Substitutions in a nanobody against ferredoxin:thioredoxin reductase

The target is ferredoxin:thioredoxin reductase from unclassified Planctomycetota.

Target sequence: MKEAIAGTDSKKRSLDLVEREVRERLEKWVAGTPYRFNPETSIVDTIIRGIAIRKIKAGDEYCPCRVLTGDVKKDARVVCPCVFSRAEIENDGICLCHLFVGPNYKG

Starting nanobody, numbered sequentially: DVQLVESGGGVVQPGGSLRLSCVASGYISSLSLAGWYRQAPGKEREKVAHIIGGDLISYADSAKGRFTISRDESKNTVYLQMNSLRPEDTAAYYCRAIGGRGGGEYWGQGTLVTVSS

In silico complex, binder last:
């Protein structure tokens, strides 16, 4: 058998690993911008876990607050950080999924 | 503007159940944050549960296994089903919403939940 069916610990460990990889990638991206993670850490944790779940279920780190069409080309635009994030942060101080905030965000 | 109206609070005995509702009069039906928070007298407001993007759910440790947050987009309503209530759940419960684009934050006026014998 290529993969033994393991209990709940194996699934949790896999999701935790993907979540850590997602967080690390986004930390590197945001460090190259004037932006930062939302200071409300429970929101950040929820969104990053949601991205990790989408990577596992849908094959890429899609923003969980965006609707997927099922068309890989169209959906590429909403891989986090999506093509809309910079404009949203610049205009509104916070992106749609509330993961990233601008430098003047109070929170 | 968005207005949030909570209902469903009341007085129940320990072990009882209540279902809180939060109806929005305005645009919060998109991929926004909605949540329930509570504040007991003399304590700071704390998260009970939130739902983001329609299905990303997080619960406070004190709520896990007893409370369920859900959303009915057709009714522009967010619910909190509270089961196995305990005296320490006594608090004012507030609905919170953060609008989709633009990020506006809205709070309801609160609904009182009292759990006492």
């Amino acid at each position: 058998m290529k993969e033994a069916i393991a209990g709940t610990d194996s699934k949790k460990r896999s999701l935790d690993l993907v979540e850590r990889e997602v967080r690390e990638r986004l930390e590197k991206w945001v460090a190259g911008t004037p932006y930062r993670f939302n200071p409300e850490t429970s929101i950040v944790d929820t969104i990053i876990r949601g991205i990790a779940i989408r990577k596992i279920k849908a094959g890429d780190e899609y923003c969980p607050c965006r609707v997927l069409t099922g068309d890989v080309k169209k959906d590429a635009r909403v891989v986090c950080p999506c093509v809309f994030s910079r404009a949203e942060i610049e205009n509104d101080g916070i992106c749609l999924c509330h993961l990233f905030v601008g430098p003047n965000y109070k929170g | 503007d968005v207005q949030l109206v909570e209902s469903g609070g009341g007085v129940v005995q320990p072990g009882g159940s209540l279902r809180l509702s939060c109806v929005a009069s305005g645009y919060i039906s998109s991929l926004s944050l909605a949540g329930w928070y509570r504040q007991a007298p003399g304590k700071e407001r704390e998260k009970v549960a939130h739902i983001i993007g329609g299905d990303l759910i997080s619960y406070a440790d004190s709520a896990k296994g007893r409370f369920t947050i859900s959303r009915d987009e057709s009714k522009n309503t967010v619910y909190l089903q509270m089961n196995s209530l305990r005296p320490e759940d006594t608090a004012a419960y507030y609905c919170r919403a953060i609008g989709g684009r633009g990020g506006g934050e809205y709070w309801g006026q609160g609904t009182l939940v009292t759990v006492s014998s």

All structures and binding outcomes here are computed predictions, not measurements.

Does Leu56→Phe/Ser58→Lys in the nanobody's CDR2 affect binding?

Prediction: It seems to, and binding weakens greatly. Leu56 originally rests against target Gly50 and Pro64, while Ser58 grazes target Thr46. The candidate cannot be placed reliably, perhaps because the larger side chains crowd this surface. The starting design remains the incumbent.

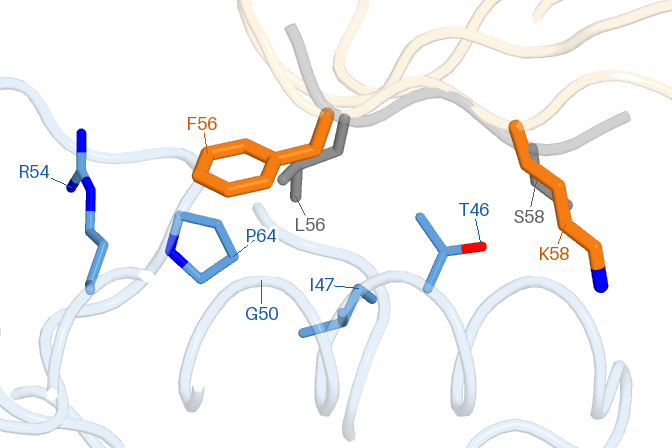
Leu56→Phe/Ser58→Lys near target Thr46, Gly50 and Pro64, with old side chains gray, new ones orange and target residues blue. Dashes in these pictures mark polar contacts in a single prediction; the text counts only contacts that most of the models share.

Is there any binding benefit from Leu31→Ile/Leu33→Tyr/Leu56→Pro?

Prediction: None, it is a liability. In CDR1, Ile31 loses leucine's contact with target Cys65, while Tyr33 keeps target Ile43 and adds Thr46. Pro56 leaves target Gly50 and Pro64. The whole nanobody shifts, trading contacts elsewhere, so no single substitution can be blamed.

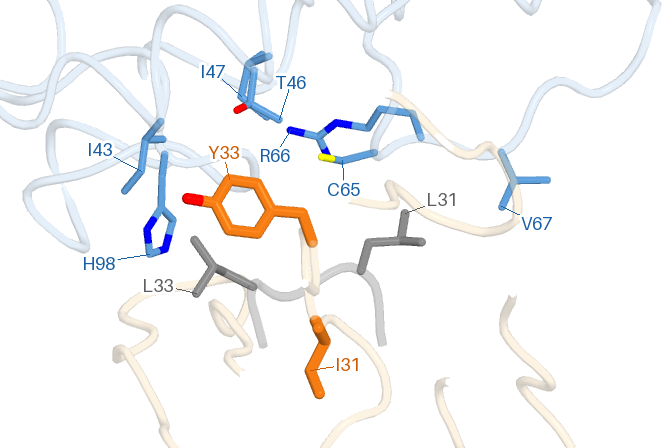
Leu33→Tyr/Leu31→Ile with target Ile43, Thr46 and Cys65.

Could Gly99→Asp/Arg101→His/Gly103→Asn in CDR3 give a tighter hold?

Prediction: No, a far looser hold, with no dependable pose. In the incumbent, Gly99's backbone hydrogen-bonds to target His98, and Arg101 forms a salt bridge with target Asp92. Removing a positive charge and adding a negative one probably suits this acidic patch poorly, and losing two glycines may restrict the loop.

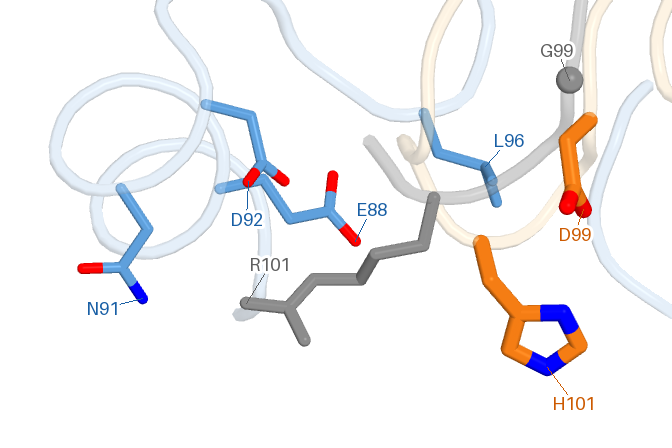
Arg101→His/Gly99→Asp with target Glu88, Asp92 and Leu96.

Will the target be bound less tightly after Ser32→Asn/Gly100→Lys?

Prediction: No, more tightly. Ser32 had no lasting contact, whereas Asn32 lies against target His98. Lys100 lays its long side chain on target Leu96, which glycine only brushed. The added packing apparently outweighs Leu31's lost contact with target Cys65. This candidate becomes the incumbent.

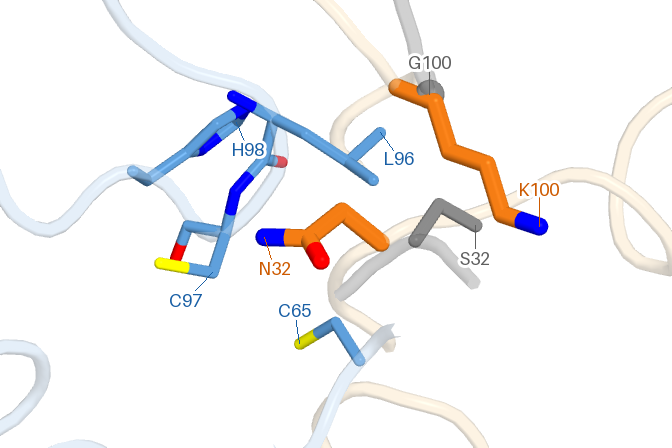
Ser32→Asn/Gly100→Lys with target Leu96 and His98.

Does Leu33→Tyr/Gly54→Leu/Glu105→Asn improve, impair or maintain binding?

Prediction: It likely improves it. Tyr33 covers target Ile43 as leucine did, and positions 54 and 105 make no stable contact before or after. Lys100 and the Gly102 backbone now engage target Asp92, while Arg101's salt bridge and the links from Asn32 and Gly99 to target His98 disappear. These exchanges do not clearly explain the gain. All three substitutions enter the incumbent.

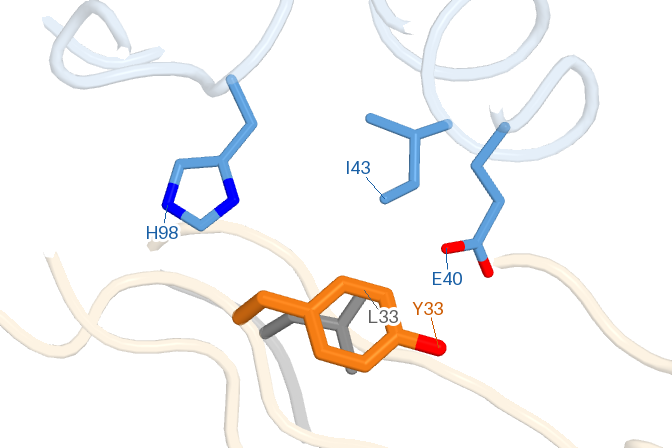
Leu33→Tyr with target Glu40, Ile43 and His98.

Does Tyr33→Asp/Ile52→Met change how the nanobody binds?

Prediction: It seems to, with much weaker binding and no credible pose. In the incumbent, both residues cover target Ile43, and Ile52 also meets target Thr46 and Ile47. A carboxylate is probably a poor partner for this largely nonpolar helix face, though methionine may share the blame.

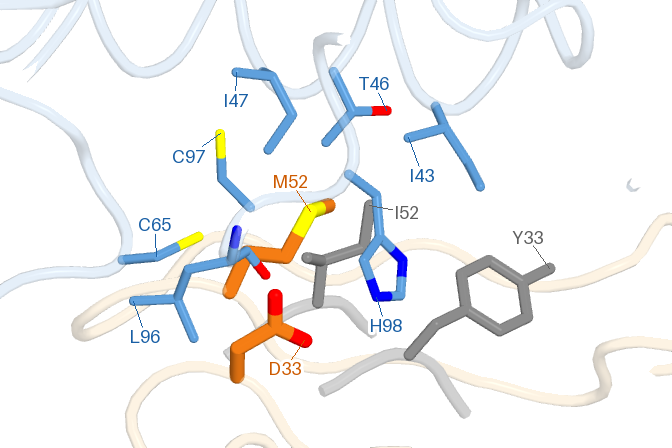
Ile52→Met/Tyr33→Asp with target Ile43, Thr46 and Ile47.

Does Ile98→Val/Lys100→Asn/Gly103→Arg bring any binding benefit?

Prediction: None, it is a major liability. Val98 still meets target His98, but Asn100 gives up lysine's salt bridge to target Asp92 and finds no replacement. Arg103 loses glycine's light touch on target Tyr105. Contacts gained elsewhere, including one from framework Lys47 to target Ser42, apparently cannot compensate.

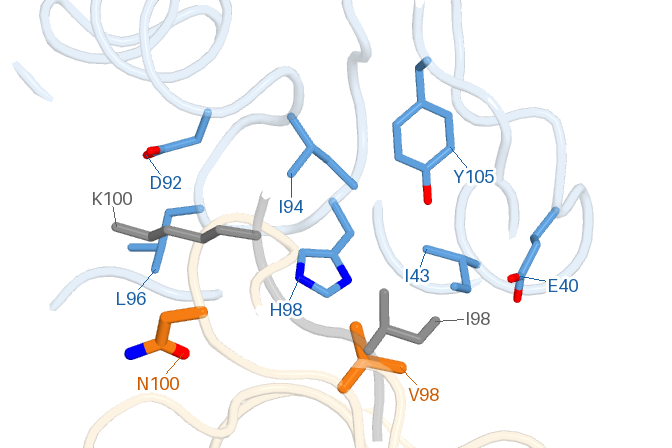
Ile98→Val/Lys100→Asn with target Asp92, His98 and Tyr105.

Could Tyr33→Thr/Ile57→Val/Ile98→Leu tighten the grip?

Prediction: No, it loosens sharply. Thr33 hydrogen-bonds to target His98 but abandons target Ile43. Val57 and Leu98 keep their predecessors' contacts, while Gly102 loses its backbone bond to target Asp92. The new polar contact may be a poor trade for covering Ile43.

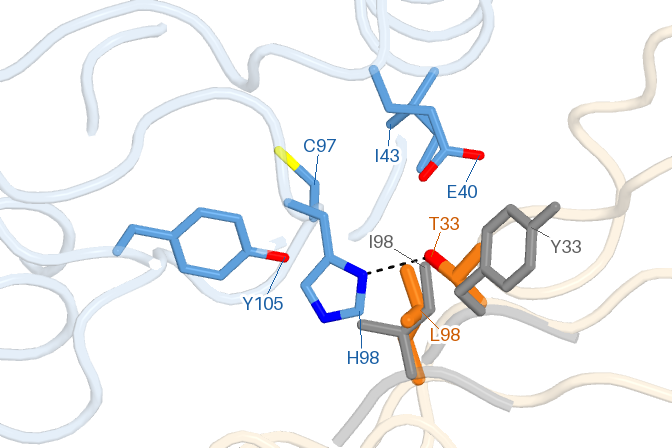
Ile98→Leu/Tyr33→Thr with target Ile43 and His98.

Will binding be less tight after Tyr33→Asp/Arg101→Val?

Prediction: Yes, far less, and the pose is uncertain. Tyr33 had rested on target Ile43, and Arg101's backbone had bonded to that of target Asp92. Both candidates with Asp33 lack a reliable pose, which suggests that an acid fits badly here, although neither isolates it.

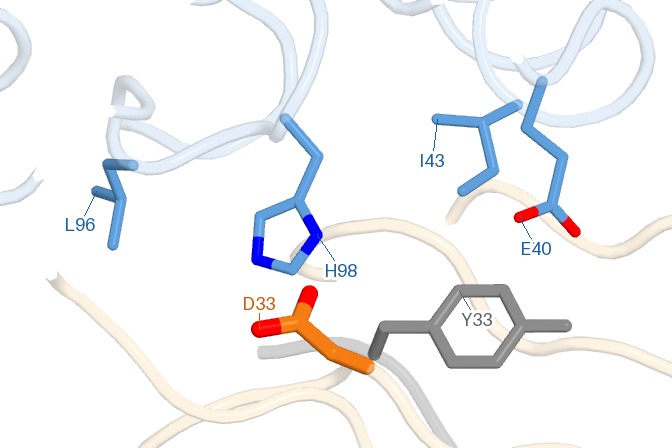
Tyr33→Asp laid onto the earlier design's pose, with target Glu40, Ile43 and His98.

Is binding improved, impaired or maintained by Ile52→Val/Leu56→Gln?

Prediction: Likely impaired. The shorter Val52 keeps target Thr46 and Ile47 but no longer reaches Ile43. Gln56 retains target Pro64 and adds Ile47, and Leu54 gains target Cys65, Arg66 and Val67. Covering Ile43 may matter more than these additions.

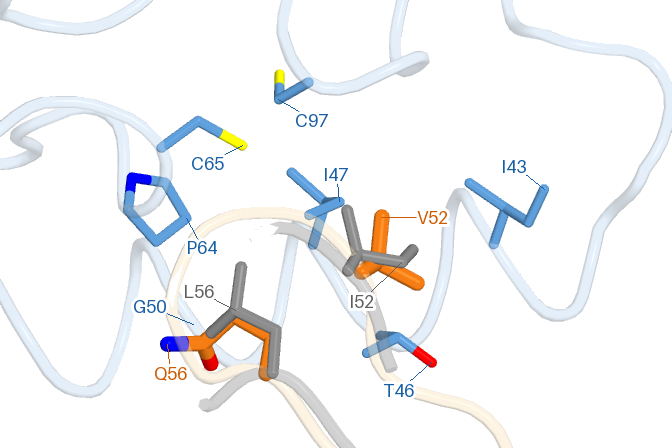
Ile52→Val/Leu56→Gln with target Ile43, Ile47 and Pro64.

Does Lys100→Arg/Gly103→Ala affect binding?

Prediction: It doesn't appear to. Arginine preserves the positive charge and the salt bridge to target Asp92, and alanine skims target Tyr105 as glycine did. Gly102's backbone bond is lost without evident net cost. The incumbent stays.

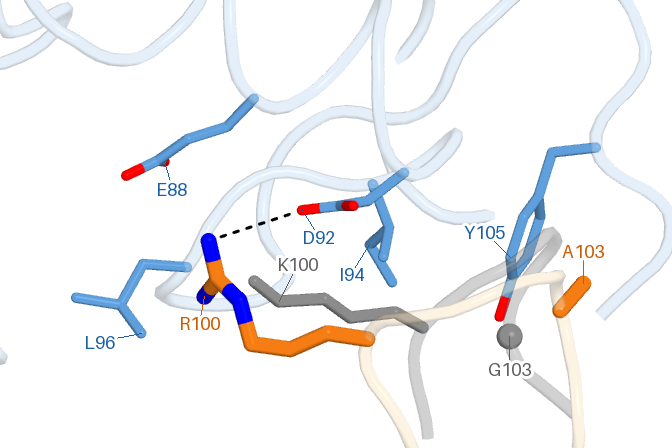
Lys100→Arg/Gly103→Ala with target Asp92 and Tyr105.

Is anything gained in binding from Ile98→Val/Gly102→Trp/Gly103→Val?

Prediction: No, binding suffers. Val98 stays on target His98, but Trp102 loses the backbone bond to target Asp92, and Val103 loses touch with target Tyr105. Neither bulky residue finds a partner, and the loop may need glycine's flexibility to lie close.

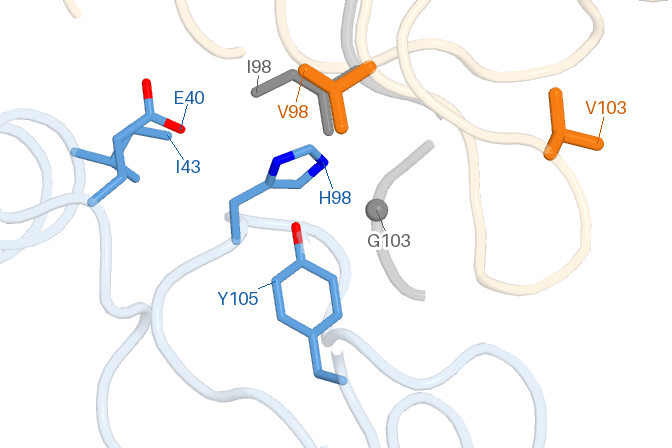
Ile98→Val/Gly103→Val with target His98 and Tyr105.

Could Tyr33→Val/Gly103→Ile give a firmer hold?

Prediction: No, a much looser one. Val33 only grazes target Ile43, and Ile103 has no lasting partner. Lys100's packing and Gly102's backbone bond at target Asp92 both go, though Gly99 regains target His98. Too little bulk at 33, too much at 103, or both could be responsible.

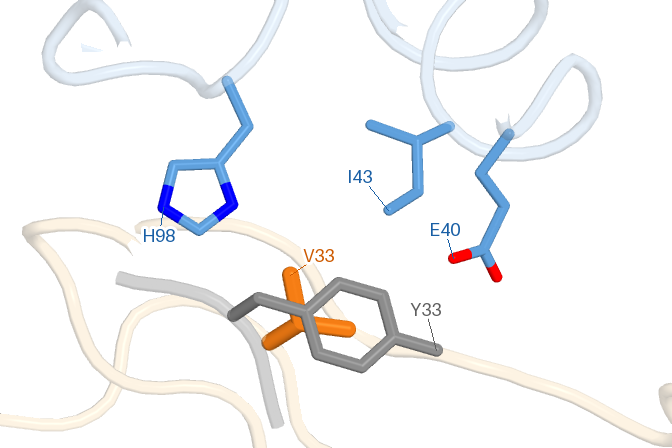
Tyr33→Val with target Glu40, Ile43 and His98.

Will the target be held less tightly after Leu56→Asn/Lys100→Asn?

Prediction: No, more tightly. Asn56 keeps leucine's packing on target Pro64 and adds a hydrogen bond to its backbone. Asn100 exchanges the salt bridge with target Asp92 for a hydrogen bond to target His98. It made no such bond in the earlier candidate that carried it, so its value probably depends on the surrounding residues. This becomes the incumbent.

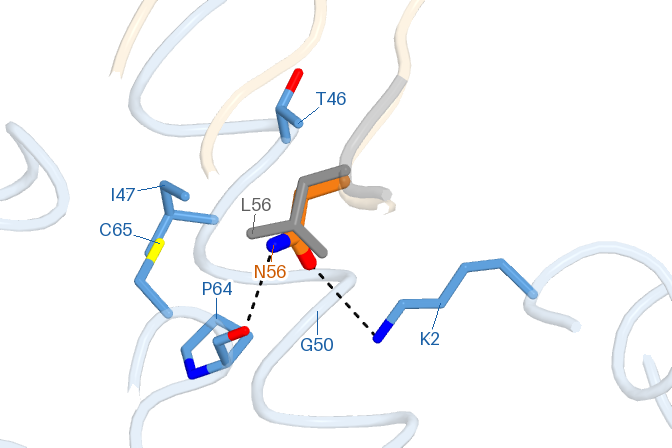
Leu56→Asn with target Ile47, Pro64 and Cys65.

Does Ile52→Leu/Asn56→Val improve, impair or maintain binding?

Prediction: It likely impairs it. Leu52 keeps isoleucine's contacts and adds target His98. Val56 rests on target Thr46 and Pro64, but its side chain cannot hydrogen-bond. Losing the bond to Pro64 is a plausible cause, though leucine's different shape may contribute.

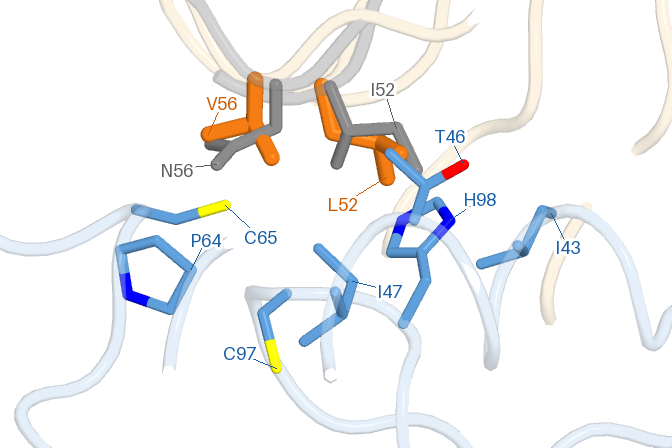
Ile52→Leu/Asn56→Val with target Thr46, Pro64 and His98.

Does Asn32→Gln/Tyr33→Leu/Asn56→Leu alter binding?

Prediction: It seems to weaken it greatly. Gln32 keeps asparagine's bond to the backbone of target Leu96, and Leu33 still meets target Ile43. Leu56 packs against the target but forfeits the Pro64 bond, while Asn100 and Gly102 lose their bonds to target His98 and Asp92. These combined losses may explain the drop.

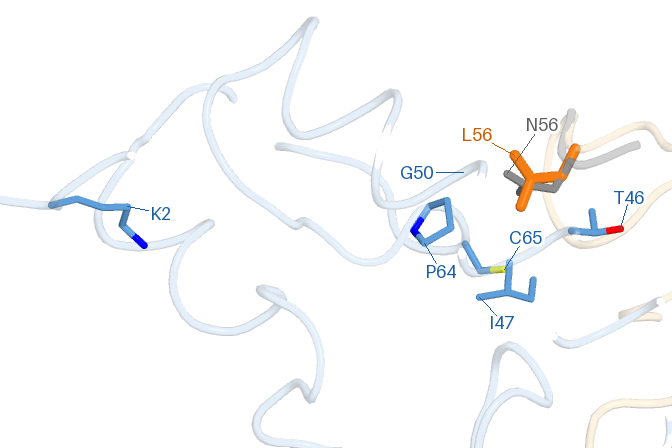
Asn56→Leu with target Ile47, Gly50 and Pro64.

The best design overall carries Ser32→Asn/Leu33→Tyr/Gly54→Leu/Leu56→Asn/Gly100→Asn/Glu105→Asn. It is predicted to bind far better than the start, with a confidently modelled interface.

Final sequence: DVQLVESGGGVVQPGGSLRLSCVASGYISSLNYAGWYRQAPGKEREKVAHIIGLDNISYADSAKGRFTISRDESKNTVYLQMNSLRPEDTAAYYCRAIGNRGGGNYWGQGTLVTVSS

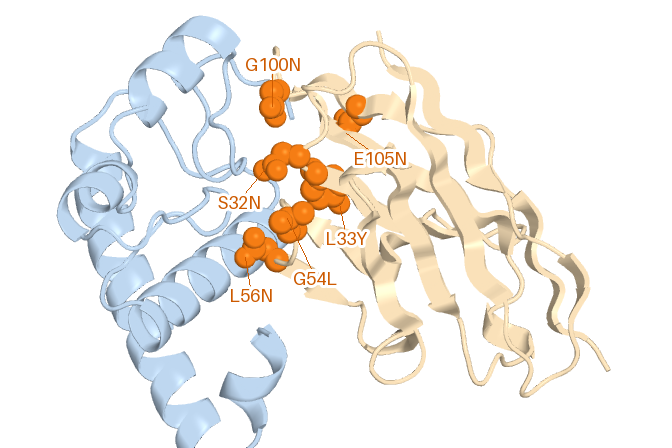
The final complex, with the target pale blue, the nanobody pale orange and side chains that differ from the start as orange spheres.

What does this target want from a binder?

The predictions favor substantial nonpolar cover for the target helix bearing Ile43, Thr46 and Ile47. The nanobody supplies it with Tyr33, Ile52 and His50, which also hydrogen-bonds to target Thr46. Around this patch they favor short amides, with Asn56 bonding to the backbone of target Pro64, Asn32 to that of Leu96, and Asn100 to His98. Nanobody Arg96 pairs with target Glu40, Ile98 packs against target His98, and the backbones of Ile57 and Gly102 bond to target Arg49 and Asp92.

The predictions disfavor acidic or small residues at nanobody position 33, replacing Ile52, trading Asn56 for a nonpolar residue, and bulk at 102 or 103. Because the substitutions were always made in groups, these preferences are inferences.